The target was a bacterial ammonia monooxygenase.

Target sequence: MPKFSAVELSKIEDRKGMAFQCPGCGCAHFVQINPKFSPCWQFNGDVERPTVSPSILVKTRWADEHKVCHSFVKDGQIQFLGDCTHALAGKTVEIPDWED

Starting minibinder sequence: MISYEELKKEVQREAEENVVKMGLKVKPKDLHVYVILDEDGPEIIIKIKGRNKVYAYEADELLDLLKNGTPEEIAEKAIELTVKMLKKIFQ

Folding the sequences together gives this model.
Amino acid sequence: MPKFSAVELSKIEDRKGMAFQCPGCGCAHFVQINPKFSPCWQFNGDVERPTVSPSILVKTRWADEHKVCHSFVKDGQIQFLGDCTHALAGKTVEIPDWED
Amino acid sequence: MISYEELKKEVQREAEENVVKMGLKVKPKDLHVYVILDEDGPEIIIKIKGRNKVYAYEADELLDLLKNGTPEEIAEKAIELTVKMLKKIFQ
Repeated sequence: MPKFSAVELSKIEDRKGMAFQCPGCGCAHFVQINPKFSPCWQFNGDVERPTVSPSILVKTRWADEHKVCHSFVKDGQIQFLGDCTHALAGKTVEIPDWED
Repeated sequence: MISYEELKKEVQREAEENVVKMGLKVKPKDLHVYVILDEDGPEIIIKIKGRNKVYAYEADELLDLLKNGTPEEIAEKAIELTVKMLKKIFQ
């Protein structure tokens, strides 16, 4: 039951990505893992118990709000840092499995 | 003005409607769309139940809108790109 899935990219490039469902912000996150490109994450290759480095920081401005999801992914778990703007800030939880 | 959560729901709803309208071979309940509004690298990701693939589009078209656009403009563009992805997936 994989937590990380390799993505099929729609553009013609050698970029390489993994996606997972983020329980904190209710969407997916994408990490680029080909060191030829930037930014690049190191990934341990284990889709069931993924570890990536460095941290994942997703920021956006929505109207007059700033949304932040900041996390470490280690051994299939996601540790949210305290600067997250969602309810799981400061919590560590299991990354959900991708269904089928 | 729509909220961030409403945008995510609206993109999903519109994708579901469009697969029916276009006659694509997917049930709306098996279609999941994720819009990543990262200001440094927006993405649209589609998961279809029963397929091993997760489809991703590097949505560079959203970069300027995330800085200069309204939530409504962002939603409209995200829906447009999602529909384009769906057409390609079922081509």

All structures and binding outcomes described here were predicted by computation, and none was measured in a laboratory.

The first candidate carried L66I, in the binder's second helix, where Leu66 only grazed the target's Arg61. Predicted binding was stronger than for the starting design, and this candidate became the baseline. Ile66 made only marginal contact with target Thr60 and Arg61, too little to explain the gain.

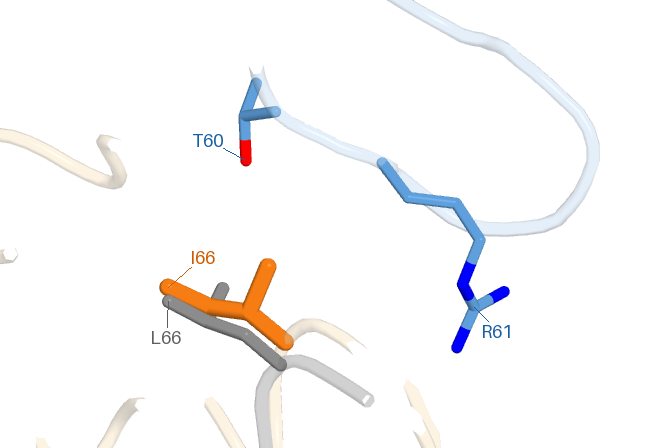
L66I beside target Thr60 and Arg61, with the old side chain in gray, the new one in orange and target residues in blue. Dashes in these pictures mark polar contacts in a single prediction; a bond that most other predictions lack is treated as absent in the text.

Y4F removed the hydroxyl from a tyrosine in the binder's first helix that rested against target Trp62 and Lys67. The modelled interface deteriorated sharply, and Tyr4 was kept. The candidate could not be placed reliably on the target. Since phenylalanine preserves the ring, the result suggested that the polar tip of this side chain mattered.

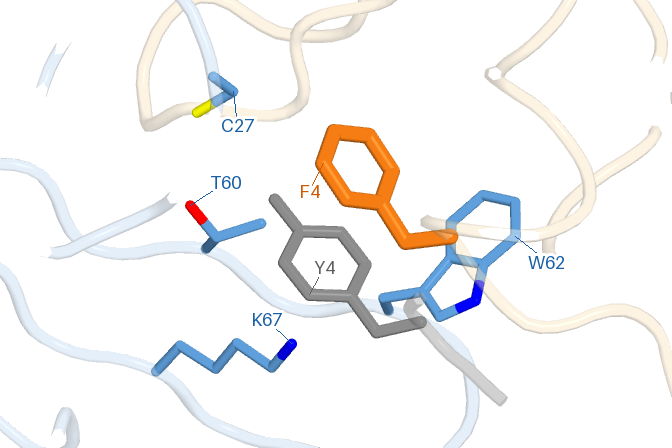
Y4F with target Cys27, Thr60, Trp62 and Lys67.

D38S shortened and neutralized a binder loop residue that lay against target Val58. Predicted binding was much weaker, and the mutation was dropped. No dependable binding arrangement emerged, so it was unclear whether the loss of size or of charge was responsible.

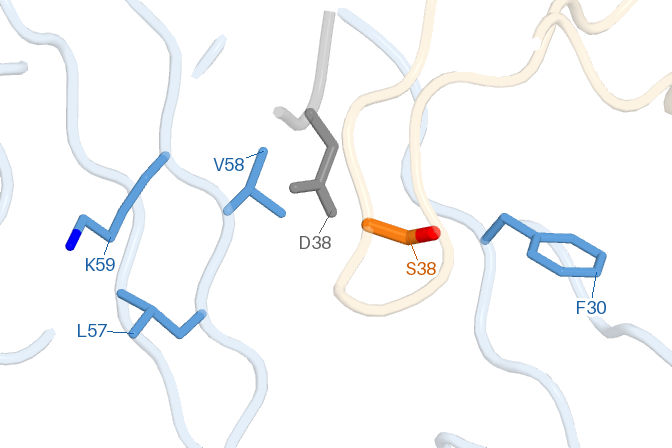
D38S overlaid on the baseline's pose, with target Phe30, Leu57, Val58 and Lys59.

In the binder's first strand, I36M replaced a branched side chain that contacted target Ala28 and His29. Predicted binding was essentially unchanged, and the baseline stood. Met36 leaned on target Cys27 instead. Elsewhere, binder Tyr4 gained contact with target Thr60, while binder Leu37 lost its backbone hydrogen bond to that residue. These and other exchanges may have cancelled out.

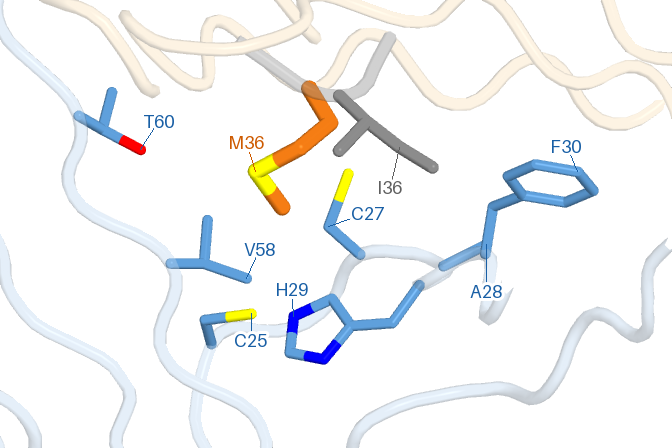
I36M among target Cys25, Cys27, Ala28, His29, Phe30, Val58 and Thr60.

V35A trimmed the adjacent binder residue, which had only brushed target Cys27. The modelled interface deteriorated severely, and valine was retained. The complex had no trustworthy pose. So slight a contact could hardly account for this, but valine favors strands more than alanine does and may have supported the binder's own fold.

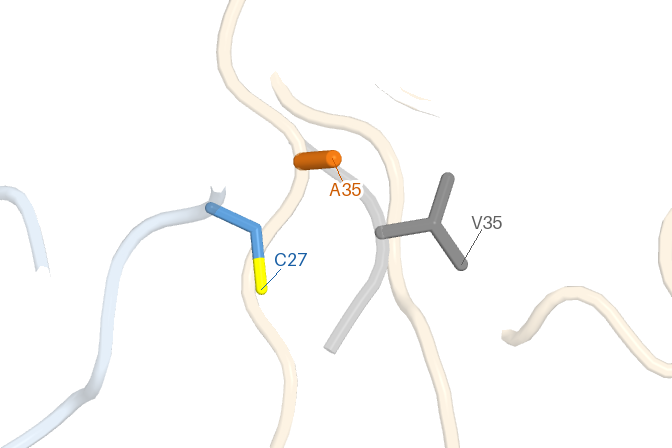
V35A next to target Cys27.

The next candidate, K53R, altered a binder loop lysine in faint contact with target Ser5, Ala6 and Glu8. Predicted binding weakened, and the mutation was not kept. Arg53 settled against target Ala6, but binder Tyr4 and Ile36 lost contact with target Lys67 and His29, respectively, and binder Leu37 lost its hydrogen bond to target Thr60. Those losses may have outweighed the gains.

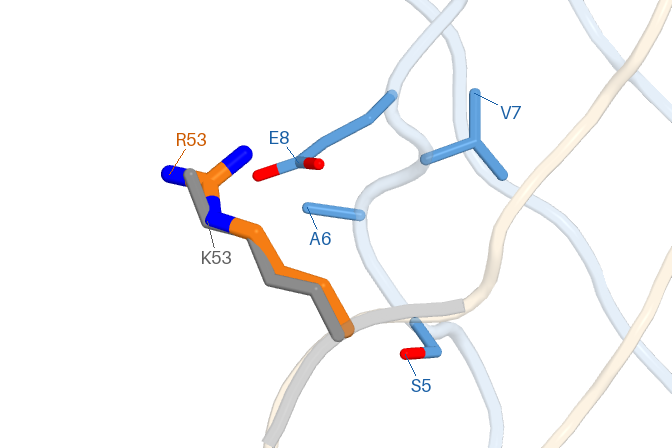
K53R alongside target Ser5, Ala6, Val7 and Glu8.

Y34W enlarged an aromatic residue in the binder's first strand that sat against target Cys27, Ala28 and Trp98. The modelled interface deteriorated, leaving the baseline as it was. Trp34 touched the same target residues, so the contacts offered no explanation.

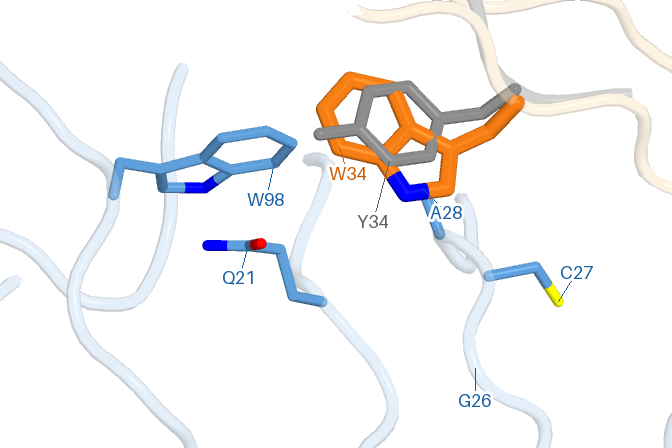
Y34W with target Gln21, Gly26, Cys27, Ala28 and Trp98.

N52W and Y55R were introduced together. Binder Asn52, in a loop, had skimmed target Ser5, and binder Tyr55, in the third strand, had rested on target Glu8. Predicted binding was far weaker, and both mutations were discarded. The candidate had no reliable placement on the target. A bulky loop residue or the loss of the strand's aromatic ring could have been responsible, but the two could not be separated.

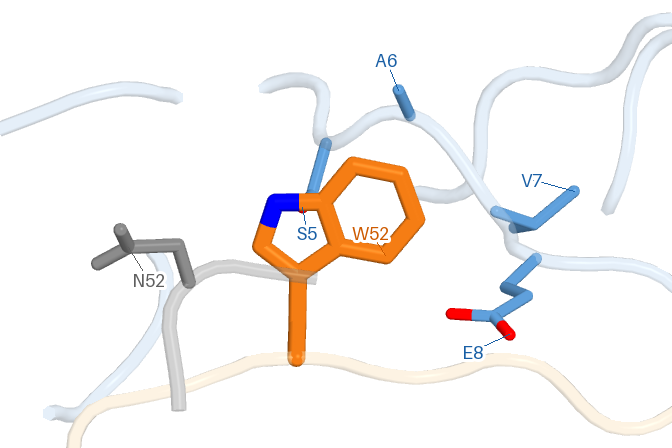
N52W superimposed on the baseline's pose, with target Ser5, Ala6, Val7 and Glu8.

L7F changed a leucine in the binder's first helix that packed against target Trp62. The modelled interface improved, and the mutation joined L66I in the baseline. Phe7 had the same partner, and its larger, aromatic surface probably suited the tryptophan's flat indole ring better.

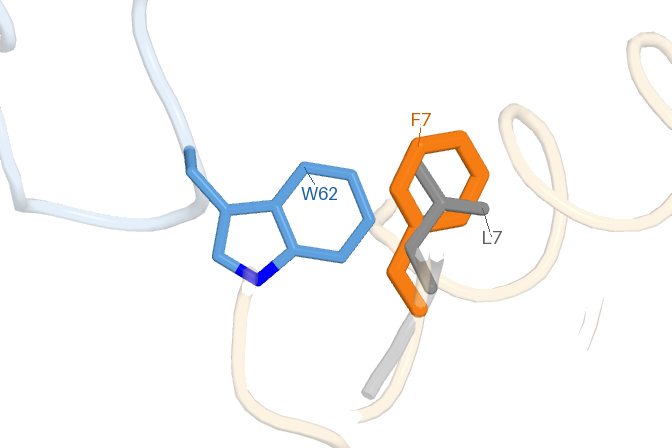
L7F beside target Trp62.

Another candidate combined K47L, in the binder's second strand, with E61H, in its second helix. Lys47 had lain against target Trp98, and Glu61 had formed a salt bridge with target Lys11. Predicted binding fell steeply, and neither mutation was retained. Leu47 scarcely reached the tryptophan, His61 made no lasting target contact, and binder Glu58 lost its backbone hydrogen bond to target Lys11. New polar contacts with target Arg15 and Arg61 apparently did not compensate, although either mutation could have caused the decline.

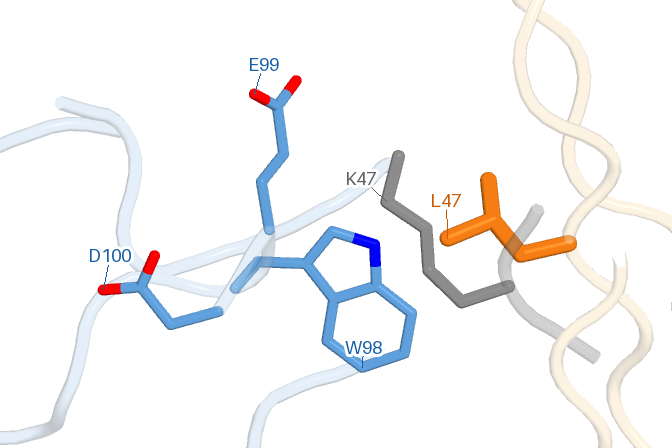
K47L near target Trp98, Glu99 and Asp100.

A56V lay in the binder's third strand, where Ala56 touched target Val7 and shared backbone hydrogen bonds with target Glu8 and Ser10. Predicted binding strengthened, and the mutation was carried forward. Val56 preserved the backbone pairing and reached target Leu9 and Phe30 as well as Val7. Among other shifts, binder Lys47 gained a salt bridge to target Asp100. Valine probably filled a hydrophobic space that alanine had left open, while also suiting the strand conformation.

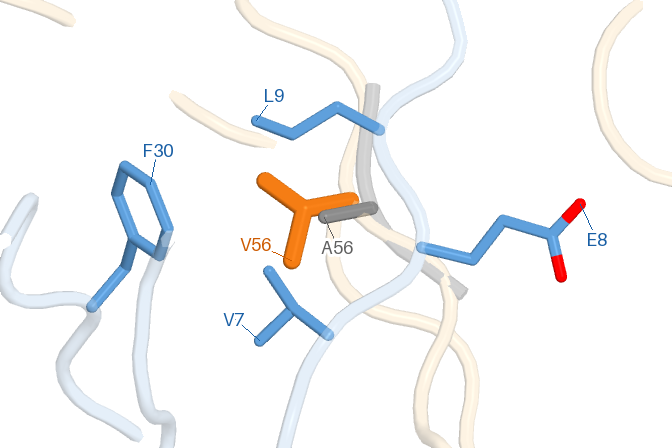
A56V with target Val7, Glu8, Leu9 and Phe30.

L37E placed a charge at a binder loop position where leucine had packed against target Trp62 and made a backbone hydrogen bond to target Thr60. The modelled interface deteriorated greatly, and Leu37 stayed. Glu37 contacted target Thr60 and hydrogen-bonded to the backbone of target Arg61, but no longer covered the tryptophan. The new polar bond was probably a poor substitute for that hydrophobic packing.

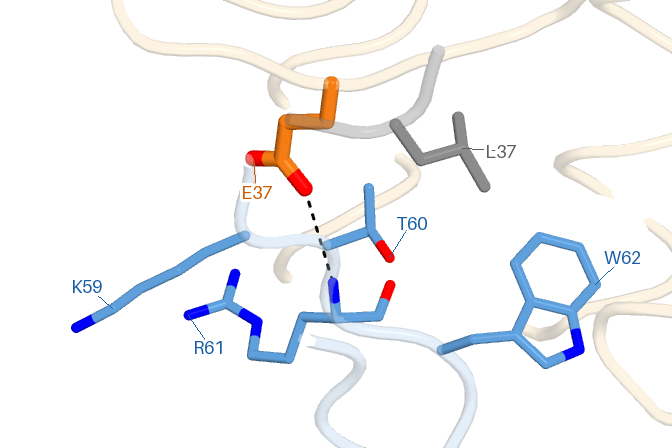
L37E with target Lys59, Thr60, Arg61 and Trp62.

Y4Q exchanged the binder tyrosine that lay against target Trp62 and Lys67 for a polar side chain without a ring. Predicted binding held about level, and the baseline kept Tyr4. Gln4 still touched target Trp62 but not Lys67, and hydrogen bonds were both gained and lost elsewhere. Together with Y4F, tested on an earlier baseline, this suggested that a polar end mattered more here than an aromatic ring.

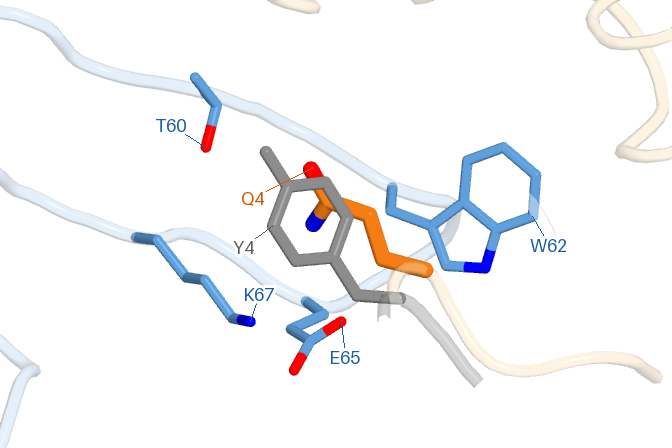
Y4Q among target Thr60, Trp62, Glu65 and Lys67.

In the binder's second helix, N68Y replaced an asparagine that was just within reach of target Arg61. The modelled interface neither improved nor deteriorated appreciably, and the mutation was set aside. Tyr68 made the same glancing contact, suggesting that the position was too peripheral for added bulk to help.

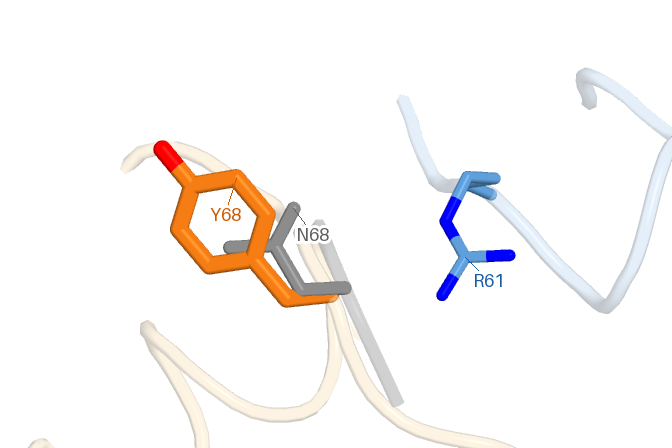
N68Y near target Arg61.

One candidate paired the reversion F7L with D38E. Binder Phe7 had rested on target Trp62, and binder Asp38 on target Val58. Predicted binding was weaker, and the baseline was unchanged. Both new residues kept those partners, but hydrogen bonds from binder Lys8 to the backbone of target Cys25 and from binder Tyr34 to target Gln21 disappeared. Undoing the favorable L7F plausibly contributed, and the effect of D38E alone remained unknown.

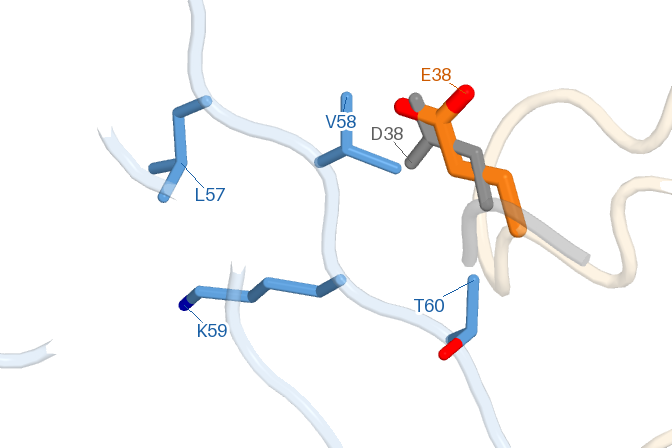
D38E alongside target Leu57, Val58, Lys59 and Thr60.

G50N added a side chain to a binder loop glycine that had lightly touched target Asp100. There was little change in predicted binding, and glycine was kept. Asn50 had no persistent contact with the target, consistent with a position that contributed little to the interface.

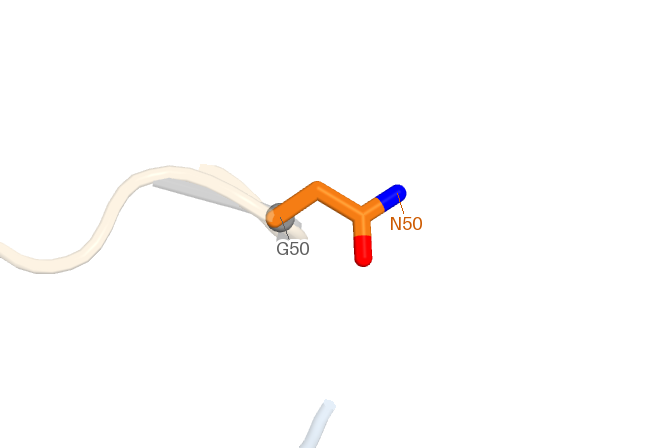
G50N, with no target residue close enough to be drawn.

Y57E replaced a tyrosine in the binder's third strand that lay along target Lys11. The modelled interface deteriorated, and the mutation was rejected. Glu57 still contacted that lysine and added a hydrogen bond to target Ser10, but binder Tyr34 lost its hydrogen bond to target Gln21, and binder Lys47 its salt bridge to target Asp100. The glutamate formed no salt bridge of its own, and the ring may have been a better surface for the target lysine's hydrocarbon chain.

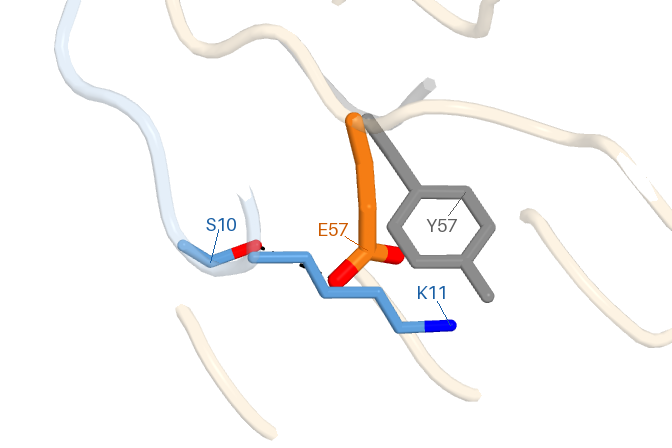
Y57E beside target Ser10 and Lys11.

L37Q substituted a neutral amide for the binder loop leucine that contacted target Trp62 and bonded through its backbone to target Thr60. Predicted binding was much weaker, so leucine again remained. Gln37 lost both interactions and only grazed the target stretch from Val58 to Arg61, while neighboring binder Glu39 lost its packing against target Lys59 and Thr60. Because glutamate and glutamine both fared badly, loss of the hydrophobic side chain was a likelier cause than charge.

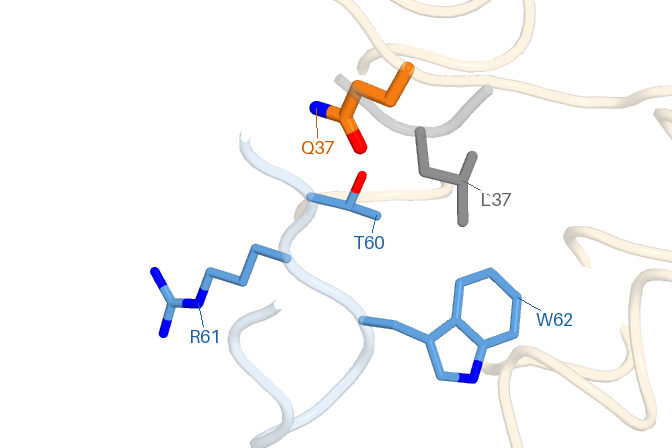
L37Q with target Thr60, Arg61 and Trp62.

Y34W was then combined with V54A, in the binder's third strand. Tyr34 had hydrogen-bonded to target Gln21 and contacted target Cys27, Ala28 and Trp98. Val54 had paired with the backbone of target Ala6 and Glu8 and touched target Val7 and Trp98. The modelled interface improved, and both mutations entered the baseline. Trp34 packed against all of the tyrosine's partners and hydrogen-bonded to the backbone of target Gly26. Ala54 gave up target Val7, kept its other contacts and added a backbone hydrogen bond to target Ser5. Since both positions bordered target Trp98, the smaller alanine may have let the larger ring settle. However, V54A was never tested alone, and the baseline had changed since Y34W by itself proved unfavorable, so neither mutation could be credited separately.

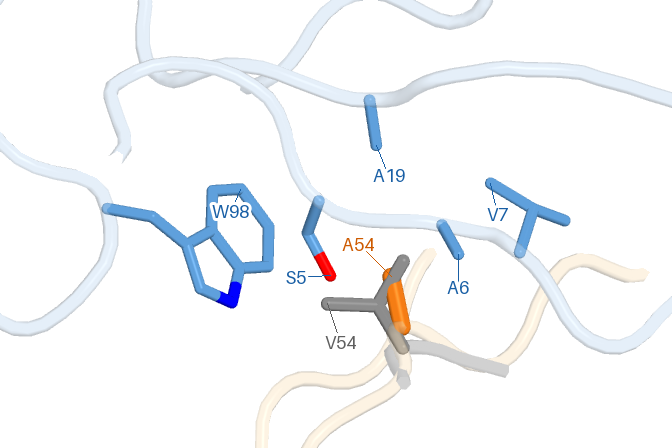
V54A among target Ser5, Ala6, Val7, Ala19 and Trp98.

This candidate was the best overall and differed from the start by L7F, Y34W, V54A, A56V and L66I. Its predicted binding was far stronger than that of the starting design, and its interface was modelled with confidence.

Final sequence: MISYEEFKKEVQREAEENVVKMGLKVKPKDLHVWVILDEDGPEIIIKIKGRNKAYVYEADELLDLIKNGTPEEIAEKAIELTVKMLKKIFQ

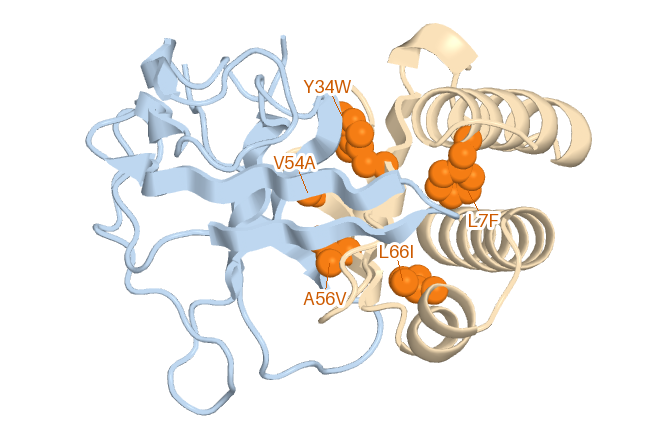
The final complex, with the target in pale blue, the binder in pale orange and the side chains that differ from the start as orange spheres.

Taken together, the predictions favored a binder that surrounded target Trp62 with nonpolar surface, supplied here by binder Ile2, Tyr4, Phe7, Leu37, Pro71 and Ile74. Phenylalanine was preferred to leucine at position 7, and leucine to either polar replacement at 37. Position 4 accepted tyrosine or glutamine, both of which end in a polar group. Isoleucine was favored at binder position 66 for reasons the contacts did not reveal.

They also favored backbone pairing between the binder's third strand and the target segment from Ala6 to Ser10. On that strand, valine at position 56 reached the hydrophobic patch of target Val7, Leu9 and Phe30, and tyrosine at 57 lay against target Lys11. Around target Trp98, the preferred binder had tryptophan at 34 together with alanine at 54, and retained Lys47. Binder Glu39, Glu58 and Glu61 supplied negative charges opposite target Arg61, Arg15 and Lys11, respectively, although none of these salt bridges was tested in isolation.

On the binder, the predictions argued against polar residues at position 37, phenylalanine at 4, alanine at 35, serine at 38, arginine at 53 and glutamate at 57. They also disfavored K47L with E61H, and N52W with Y55R, as pairs. Larger side chains at the peripheral positions 50 and 68 brought no predicted benefit.